# Reading a Binding Site Swap by Swap: A Minibinder on a Response Regulator

One histidine stands out on this site: aromatic, polar and able to hydrogen-bond, it sits among greasy neighbours. The target is a response regulator from Methanobacteriaceae, a member of a protein family that relays signals inside microbial cells. The binder is a minibinder of 66 residues. Structures and binding outcomes alike are computed here, never measured.

Target sequence: MNYRPIKVLLIEDDPNHARALEAMLERVKEFDYVLVHCYKLHDGLEELKNTKFDVILLDLRLPDSEGISTFRAVHSNFPEIPIVIFTALFNHEIALQSLKEGAQEYLFKGEFDGQDLSTAIMHSMARVQHLLSLKTVYST

Starting binder sequence: GLTPDERFADALERLRDEVRDHPGALSIPEAAARLAEIKRRYGPEADPGFRSRAFRRYFTAIARLL

Backbone model:
């Protein structure tokens, strides 16, 4: 069976964290992927306007945005695209709020491996696809 | 008794059940503080891999119940 690659947008300003996350994705065998990496929220939002992505991997602390406003800026403009958040452990309040508001998963930096990452991506896509299918059934 | 992993998971489960059974009783800051305290109190003796996966599972479950 031929599958198109999963298109992943990573918004992360720390190149070491981005490199580590990409190294994890390179070891994933469950799907093929294409990764686009942006360092700032503004650049990520521009990419989203120009290209269709299957999942967004979002750090909430970026040079041009921090906290819940980062999540809201992405989610309010692109509510159909699943968002997986990854951030430092000390931001639990913001992470809980983001999950309550519609983020699909939250990965604590330094506490997940490639299998956790691949699972979060696949579950987030499946959950949003399921929710969208329910909307279609119950809309006229 | 319970193993360190079981004590950690049990504390998380009790908090999840509290949130589920008492809608609106905890605010986001209060839930975050409770989760941090559970990790601080019970987490150090738990296996690091188990701890990370258990914490993430209950963290997400609690957020969806809040």
């Amino acid at each position: 069976m031929n599958y198109r690659p999963i298109k992943v947008l990573l918004i992360e300003d720390d190149p070491n964290h981005a490199r580590a996350l990409e190294a994890m994705l390179e070891r994933v065998k469950e799907f093929d992927y294409v990764l686009v990496h942006c360092y700032k929220l503004h650049d990520g939002l521009e990419e989203l306007k120009n290209t269709k992505f299957d999942v967004i991997l979002l750090d909430l602390r970026l040079p041009d945005s921090e906290g819940i406003s980062t999540f809201r800026a992405v989610h309010s403009n692109f509510p159909e695209i699943p968002i997986v958040i990854f951030t430092a452990l000390f931001n639990h309040e913001i992470a809980l709020q983001s999950l309550k508001e519609g983020a699909q998963e939250y990965l604590f930096k330094g506490e997940f491996d490639g299998q956790d990452l691949s699972t979060a991506i696949m579950h987030s896509m499946a959950r949003v696809q399921h929710l969208l299918s329910l909307k279609t059934v119950y809309s006229t | 008794g319970l193993t360190p992993d079981e004590r950690f998971a049990d504390a998380l489960e009790r908090l999840r059940d509290e949130v589920r059974d008492h809608p609106g009783a905890l605010s986001i800051p209060e839930a975050a503080a409770r989760l941090a305290e559970i990790k601080r109190r019970y987490g150090p003796e738990a296996d690091p891999g188990f701890r990370s996966r258990a914490f993430r599972r209950y963290f997400t479950a609690i957020a969806r119940l809040l």

That histidine is the target's H92. In the starting model, the binder's A32, F55 and F59 all pack against it, and F59 also reaches the target's A95, L96, L99, Y106 and F108. Charge lies close by: the target's E111, D113 and D116 are acidic, while its R127 is basic. Helix 2 of the binder supplies I28, P29, A32, L35 and K39; helix 3 supplies S52, F55, R56, F59, A63 and R64.

Each trial modifies the current lead, which is replaced only when a variant is predicted to beat it. Try guessing each outcome from the heading before reading on.

## Trial 1: I28→M with K39→N

Put simply, I28→M with K39→N makes this binder stick to the target far less tightly in the model, so the starting design stays the current lead. On helix 2, M28 packs on the target's E93, L96 and Q97, just as I28 does. K39 forms a salt bridge with the target's E111, whereas N39 has no steady contact. The lost charge pair is the likelier cause, though the swaps are not separated.

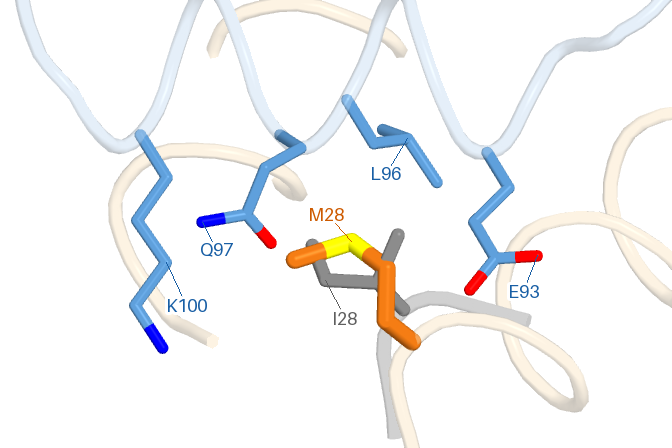
I28→M beside target residues E93, L96, Q97 and K100, with the old side chain in gray, the new one in orange and the target in blue. Dashes in these pictures mark polar contacts in a single prediction; the text goes by what most predictions agree on, which may be fewer bonds.

## Trial 2: I28→H with R64→Y

For the variant with I28→H and R64→Y, binding to the target probably deteriorates badly, and the starting design remains the current lead. I28 packs on the target's E93, L96 and Q97. On helix 3, R64 hydrogen-bonds to the backbone of Q104 and packs on R127, despite their like charge. The model does not place H28 or Y64 reliably, so the contacts cannot explain the drop. Histidine's greater polarity at position 28 is one possible factor.

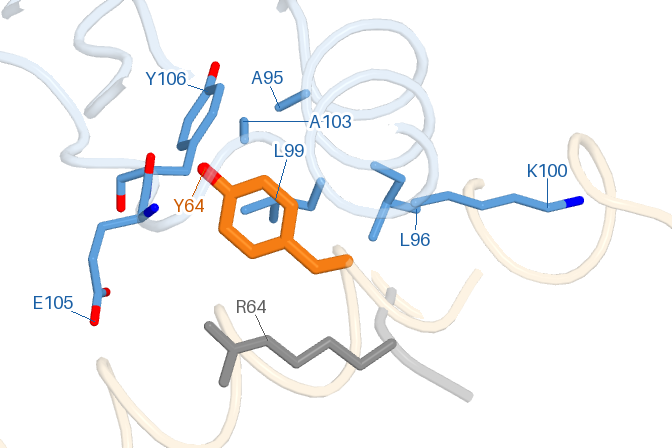
R64→Y, laid onto the earlier design's pose, near target residues L96, L99, K100, A103 and Y106.

## Trial 3: A32→P with F59→I

With A32→P and F59→I, predicted binding weakens greatly, and the current lead is unchanged. A32 is a small helix 2 residue packed on the target's H92 and E93. F59, on helix 3, covers H92, A95, L96, L99, Y106 and F108. Neither replacement has a trustworthy position in the model. Proline often disrupts helices, which may matter here, but the pair leaves the blame unassigned.

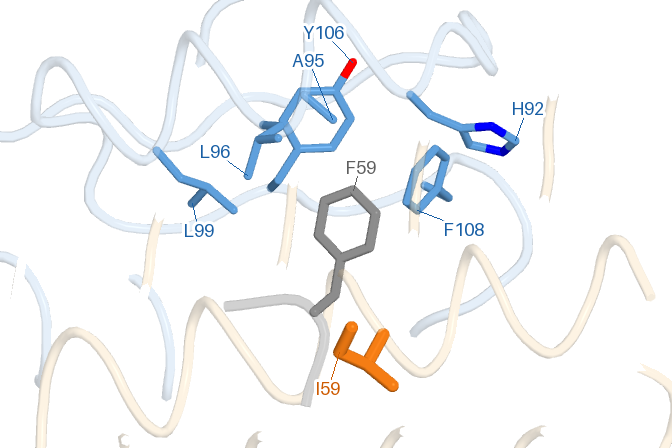
F59→I near target residues H92, L96, L99, Y106 and F108.

## Trial 4: G49→K with S52→D

If G49→K with S52→D is tested, it should come out plainly ahead of the current lead, so this variant takes over as the lead. G49, on helix 3, has no steady contact, while K49 forms a salt bridge with the target's D113. S52 packs on E111, and so does D52, though now with like charge. The binder's R53 also gains a salt bridge with D113. Added positive charge beside an acidic residue probably helps; what D52 contributes is unclear.

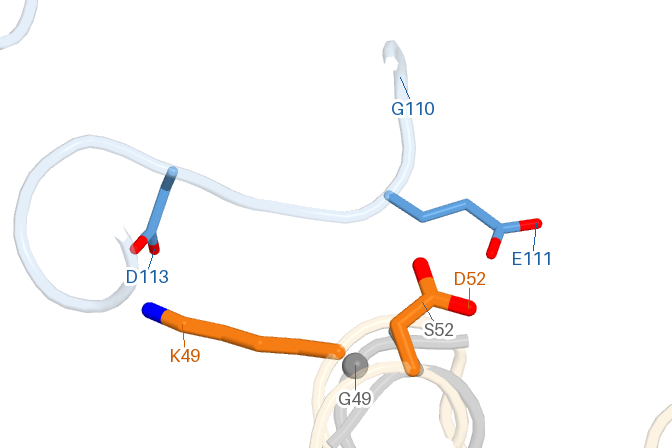
G49→K and S52→D near target residues G110, E111 and D113.

## Trial 5: D52→Y with F55→A

The binding call for D52→Y with F55→A against the target is a plain predicted loss, and the variant from trial 4 stays the current lead. Y52 packs on the target's F108, E111 and F112, where D52 touches only E111. A55 gives up F55's contact with H92. Elsewhere, K39 loses its salt bridge with E111, and R53 no longer packs on D116. Those losses may outweigh the new aromatic contacts, but either swap could be responsible.

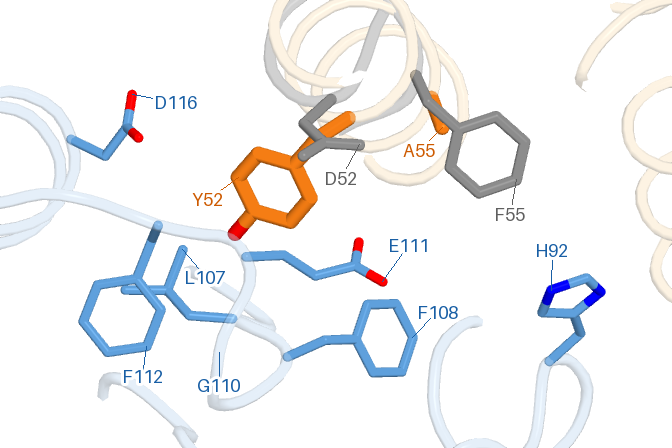
D52→Y and F55→A near target residues H92, F108, E111 and F112.

## Trial 6: P29→Y

Basically, P29→Y pushes predicted binding plainly downward, and the current lead stands. On helix 2, P29 and Y29 both pack on the target's E93. The binder's F55 and F59 even gain contact with F108. The contacts therefore do not explain the result; tyrosine's extra bulk may simply fit poorly here.

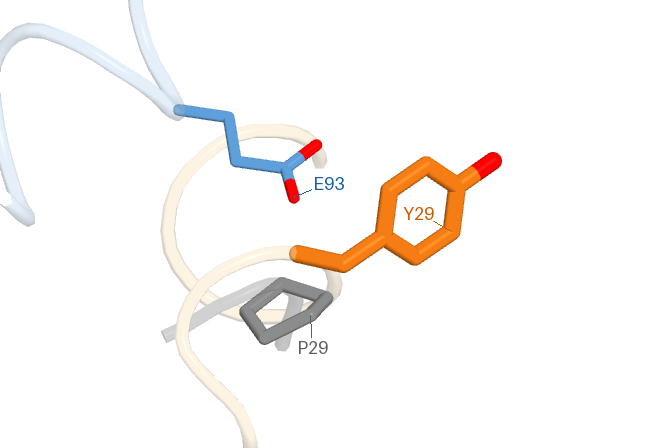
P29→Y beside target residue E93.

## Trial 7: D52→Y

Put simply, D52→Y makes this binder stick to the target less tightly, by a plain predicted margin, and the current lead is kept. This time the swap is alone, so the loss is its own. Y52 packs on the target's F108, E111, F112 and D116, yet R53 stops packing on D116. R56 trades its hydrogen bond to the backbone of E111 for a salt bridge with E105. The bulky ring may disturb these neighbouring arginines, so wider contact need not mean better predicted binding.

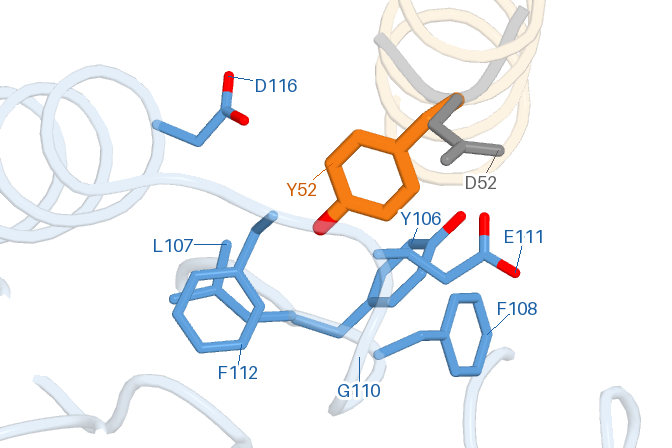
D52→Y near target residues F108, E111, F112 and D116.

## Trial 8: R56→M with R64→Q

For the variant with R56→M and R64→Q, binding to the target probably deteriorates sharply, and the current lead does not change. R56, on helix 3, has a salt bridge with the target's D116 and a hydrogen bond to the backbone of E111. M56 keeps the packing on L107 and adds F112, but has neither polar link. Q64 loses R64's contacts with Q104 and R127. Losing positive charge near D116 probably hurts, though the swaps come together.

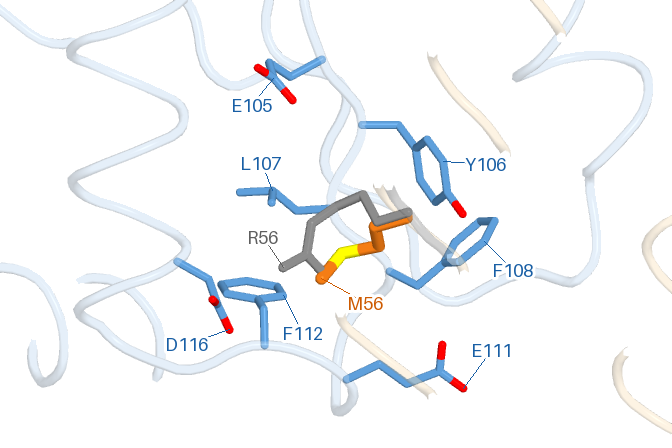
R56→M near target residues L107, E111, F112 and D116.

## Trial 9: K49→L with R53→L

With K49→L and R53→L, predicted binding weakens greatly, so the current lead remains. K49 forms a salt bridge with the target's D113, and R53 forms salt bridges with both D113 and D116. Neither leucine makes steady contact. The likely reason is charge: a greasy side chain cannot pair with these acids. The two positions are not separated.

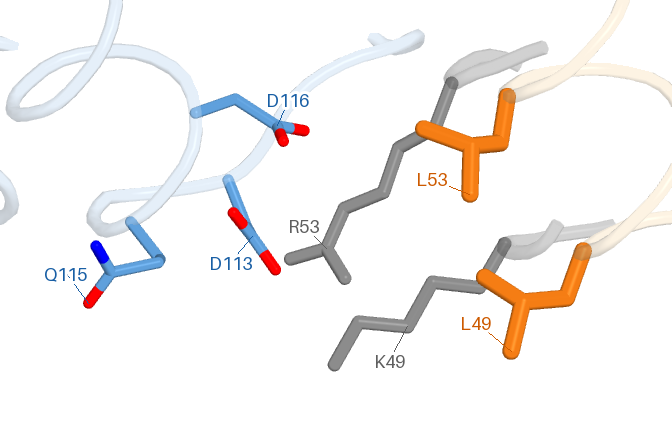
K49→L and R53→L near target residues D113, Q115 and D116.

## Trial 10: F55→M

If F55→M is tested, it should come out about level with the current lead, and it is not carried forward. On helix 3, F55 packs on the target's H92, while M55 makes only light contact there. F59 and T60 stop packing on L99, and R64 loses its hydrogen bond to the backbone of Q104, though A63 gains contact with K100. These changes alone would suggest a loss. Perhaps methionine, also greasy, is an adequate stand-in.

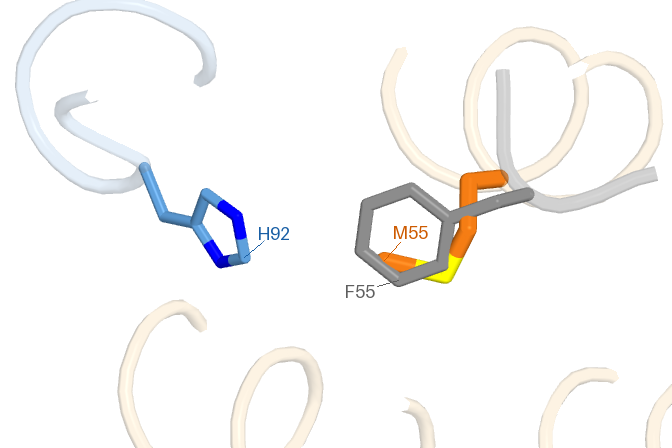
F55→M beside target residue H92.

## Trial 11: P29→Y with T60→E

The binding call for P29→Y with T60→E against the target is a large predicted loss, and the current lead holds its place. Y29 still packs on the target's E93. On helix 3, T60 packs on L99, whereas E60 packs on E105, a residue of like charge, while hydrogen-bonding to the backbone of Y106. P29→Y alone costs less against this same lead, so T60→E probably adds to the damage, perhaps through repulsion between the acids.

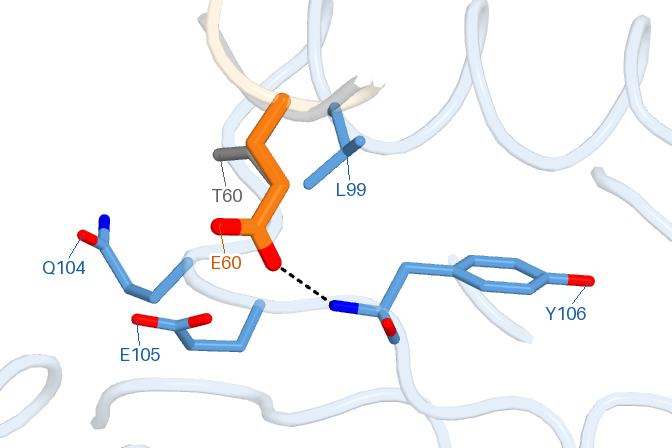
T60→E near target residues L99, Q104, E105 and Y106.

## Trial 12: R56→Q with F59→Y

Basically, R56→Q with F59→Y pushes predicted binding sharply downward, and the current lead is retained. Q56 still packs on the target's L107 and hydrogen-bonds to the backbone of Y106, but has no salt bridge with D116. Y59 keeps F59's packing on H92, A95, L96 and L99, adds F108, and hydrogen-bonds to H92. The missing charge at position 56 is a likely contributor, though tyrosine's added polarity cannot be cleared.

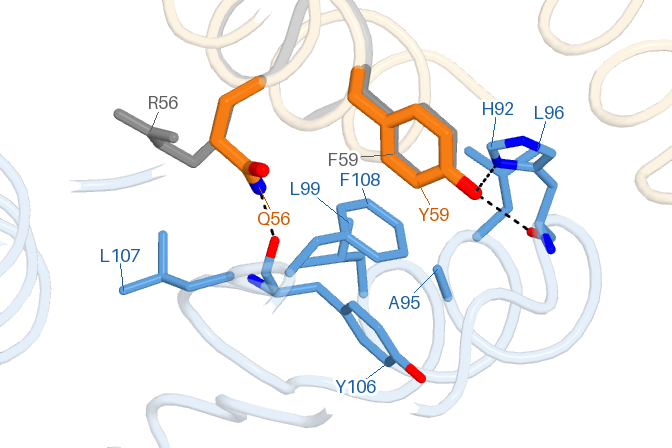
R56→Q and F59→Y near target residues H92, L96, Y106, L107 and F108.

## Trial 13: L66→V

Put simply, L66→V makes this binder stick to the target much less tightly in the model, leaving the current lead in place. L66, in the loop at the end of the chain, grazes the target's L96 and K100. V66 instead makes a hydrogen bond to K100 through its own backbone, and T60 loses its packing on L99. Such modest changes do not account for so large a drop; valine's smaller size may play a part.

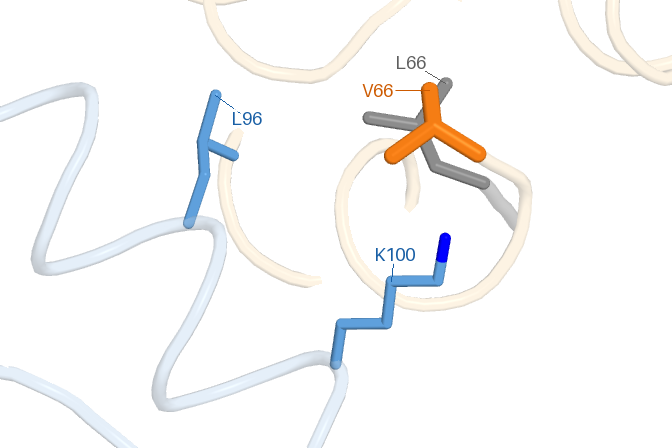
L66→V near target residues L96 and K100.

## Trial 14: L35→A

For the L35→A variant, binding to the target probably persists about unchanged, and the current lead is kept. On helix 2, L35 packs on the target's L96; A35 has no steady contact. The shorter side chain gives up a greasy contact at little predicted cost, which suggests that this contact contributes little.

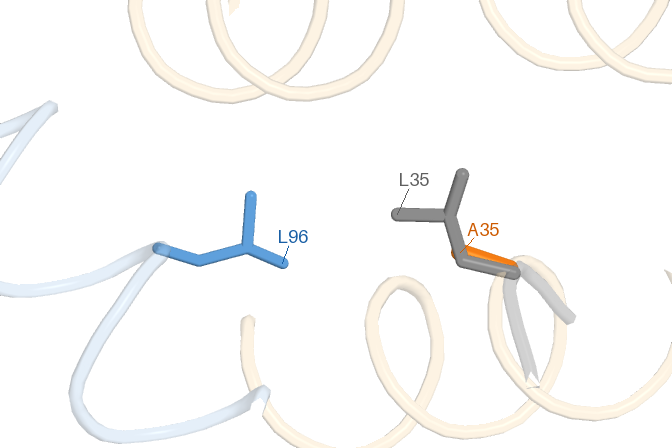
L35→A beside target residue L96.

## Trial 15: A32→G with R56→N

With A32→G and R56→N, predicted binding weakens greatly, and the current lead stays. G32 only grazes the target's H92 and L96, while A32 packs on H92 and E93. N56 hydrogen-bonds to the backbone of Y106 but lacks R56's salt bridge with D116. New packing by F59 on F108 and by L66 on L96 does not rescue the prediction. Lost charge at position 56 probably matters, but glycine may share the blame.

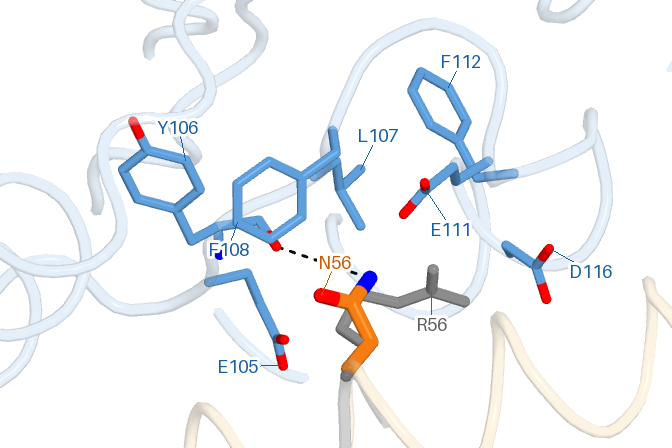
R56→N near target residues Y106, L107, E111 and D116.

## Trial 16: R53→Y with L66→K

If R53→Y with L66→K is tested, it should come out far behind the current lead, which remains in place. R53 pairs with the target's D113 and D116, while L66 lies lightly against L96 and K100. Neither new side chain is placed reliably, so there are no new contacts to interpret. Tyrosine cannot replace arginine's positive charge, a plausible but unisolated reason.

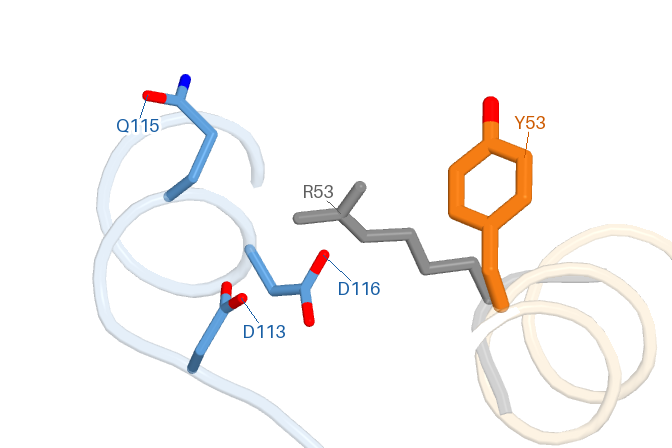
R53→Y near target residues D113, Q115 and D116.

## Trial 17: K39→I with R53→F

The binding call for K39→I with R53→F against the target is a large predicted loss, and the current lead is unchanged. K39 has a salt bridge with the target's E111, and R53 has them with D113 and D116. The model gives no dependable position for I39 or F53. Both swaps remove positive charge that faces acids, which probably hurts, though their shares are unknown.

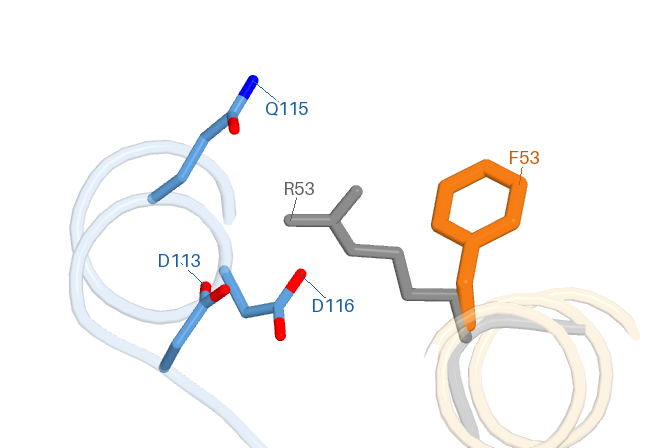
R53→F, laid onto the earlier design's pose, near target residues D113, Q115 and D116.

## Trial 18: R53→A with R56→A

Basically, R53→A with R56→A pushes predicted binding sharply downward, and the current lead survives. The arginines, both on helix 3, form salt bridges with the target's D116, and R53 also pairs with D113. Neither alanine makes steady contact. Alanine is small and neutral, so the loss of charge is the natural explanation, shared between the positions in unknown proportion.

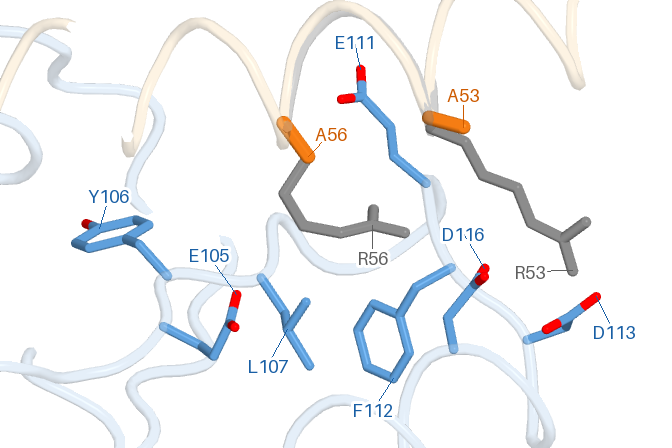
R53→A and R56→A near target residues L107, E111, D113 and D116.

## Trial 19: F59→I

Put simply, F59→I makes this binder stick to the target more tightly, by a plain predicted margin, and it becomes the current lead. On helix 3, I59 keeps F59's packing on the target's H92, L96 and L99 but gives up A95. L66 now packs on L96. A smaller, still greasy side chain may fit better here. In trial 3 the same swap accompanies A32→P in a large predicted loss, which casts suspicion on the proline, although the lead was different then.

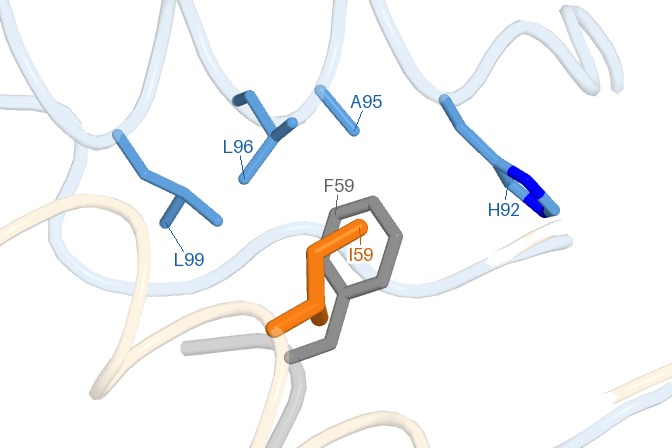
F59→I near target residues H92, A95, L96 and L99.

## The final design

The variant from trial 19 is the overall best: the starting design plus G49→K, S52→D and F59→I. It is predicted to bind far better than the start, and its interface is modelled with confidence.

Final binder sequence: GLTPDERFADALERLRDEVRDHPGALSIPEAAARLAEIKRRYGPEADPKFRDRAFRRYITAIARLL

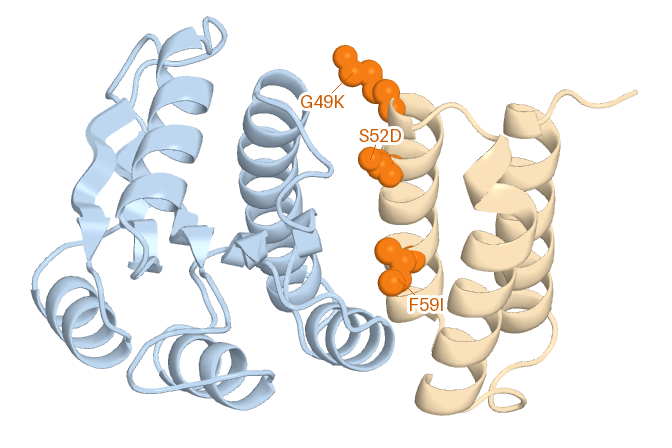
The whole final complex, with the target in pale blue, the binder in pale orange and the side chains that differ from the start as orange spheres.

## What this target wants from a binder

The predictions favor positive charge on helix 3 facing the target's acids. R53 pairs with D113 and D116, and R56 with D116. Every neutral replacement tried at either position accompanies a large predicted loss, but always alongside another swap, so neither arginine's own share is known. K49, facing D113, arrives in a winning pair and leaves in a losing one. K39, facing E111, looks worth keeping on similarly paired evidence.

Around H92, L96 and L99, the predictions favor greasy side chains of the right size. Isoleucine beats phenylalanine at position 59, while tyrosine there appears only in a losing pair. Position 55 accepts methionine, and position 35 accepts alanine, so neither seems to need its original side chain. Position 66 favors leucine over valine, for reasons the contacts leave unclear.

Some things are best avoided. Tyrosine is predicted to hurt at positions 29 and 52, even where it gains contacts. Glutamate at position 60 probably hurts too, since it sits near the target's E105. Swaps at I28, A32 and R64 appear only in losing pairs, so keeping those residues is the cautious choice, not a proven need.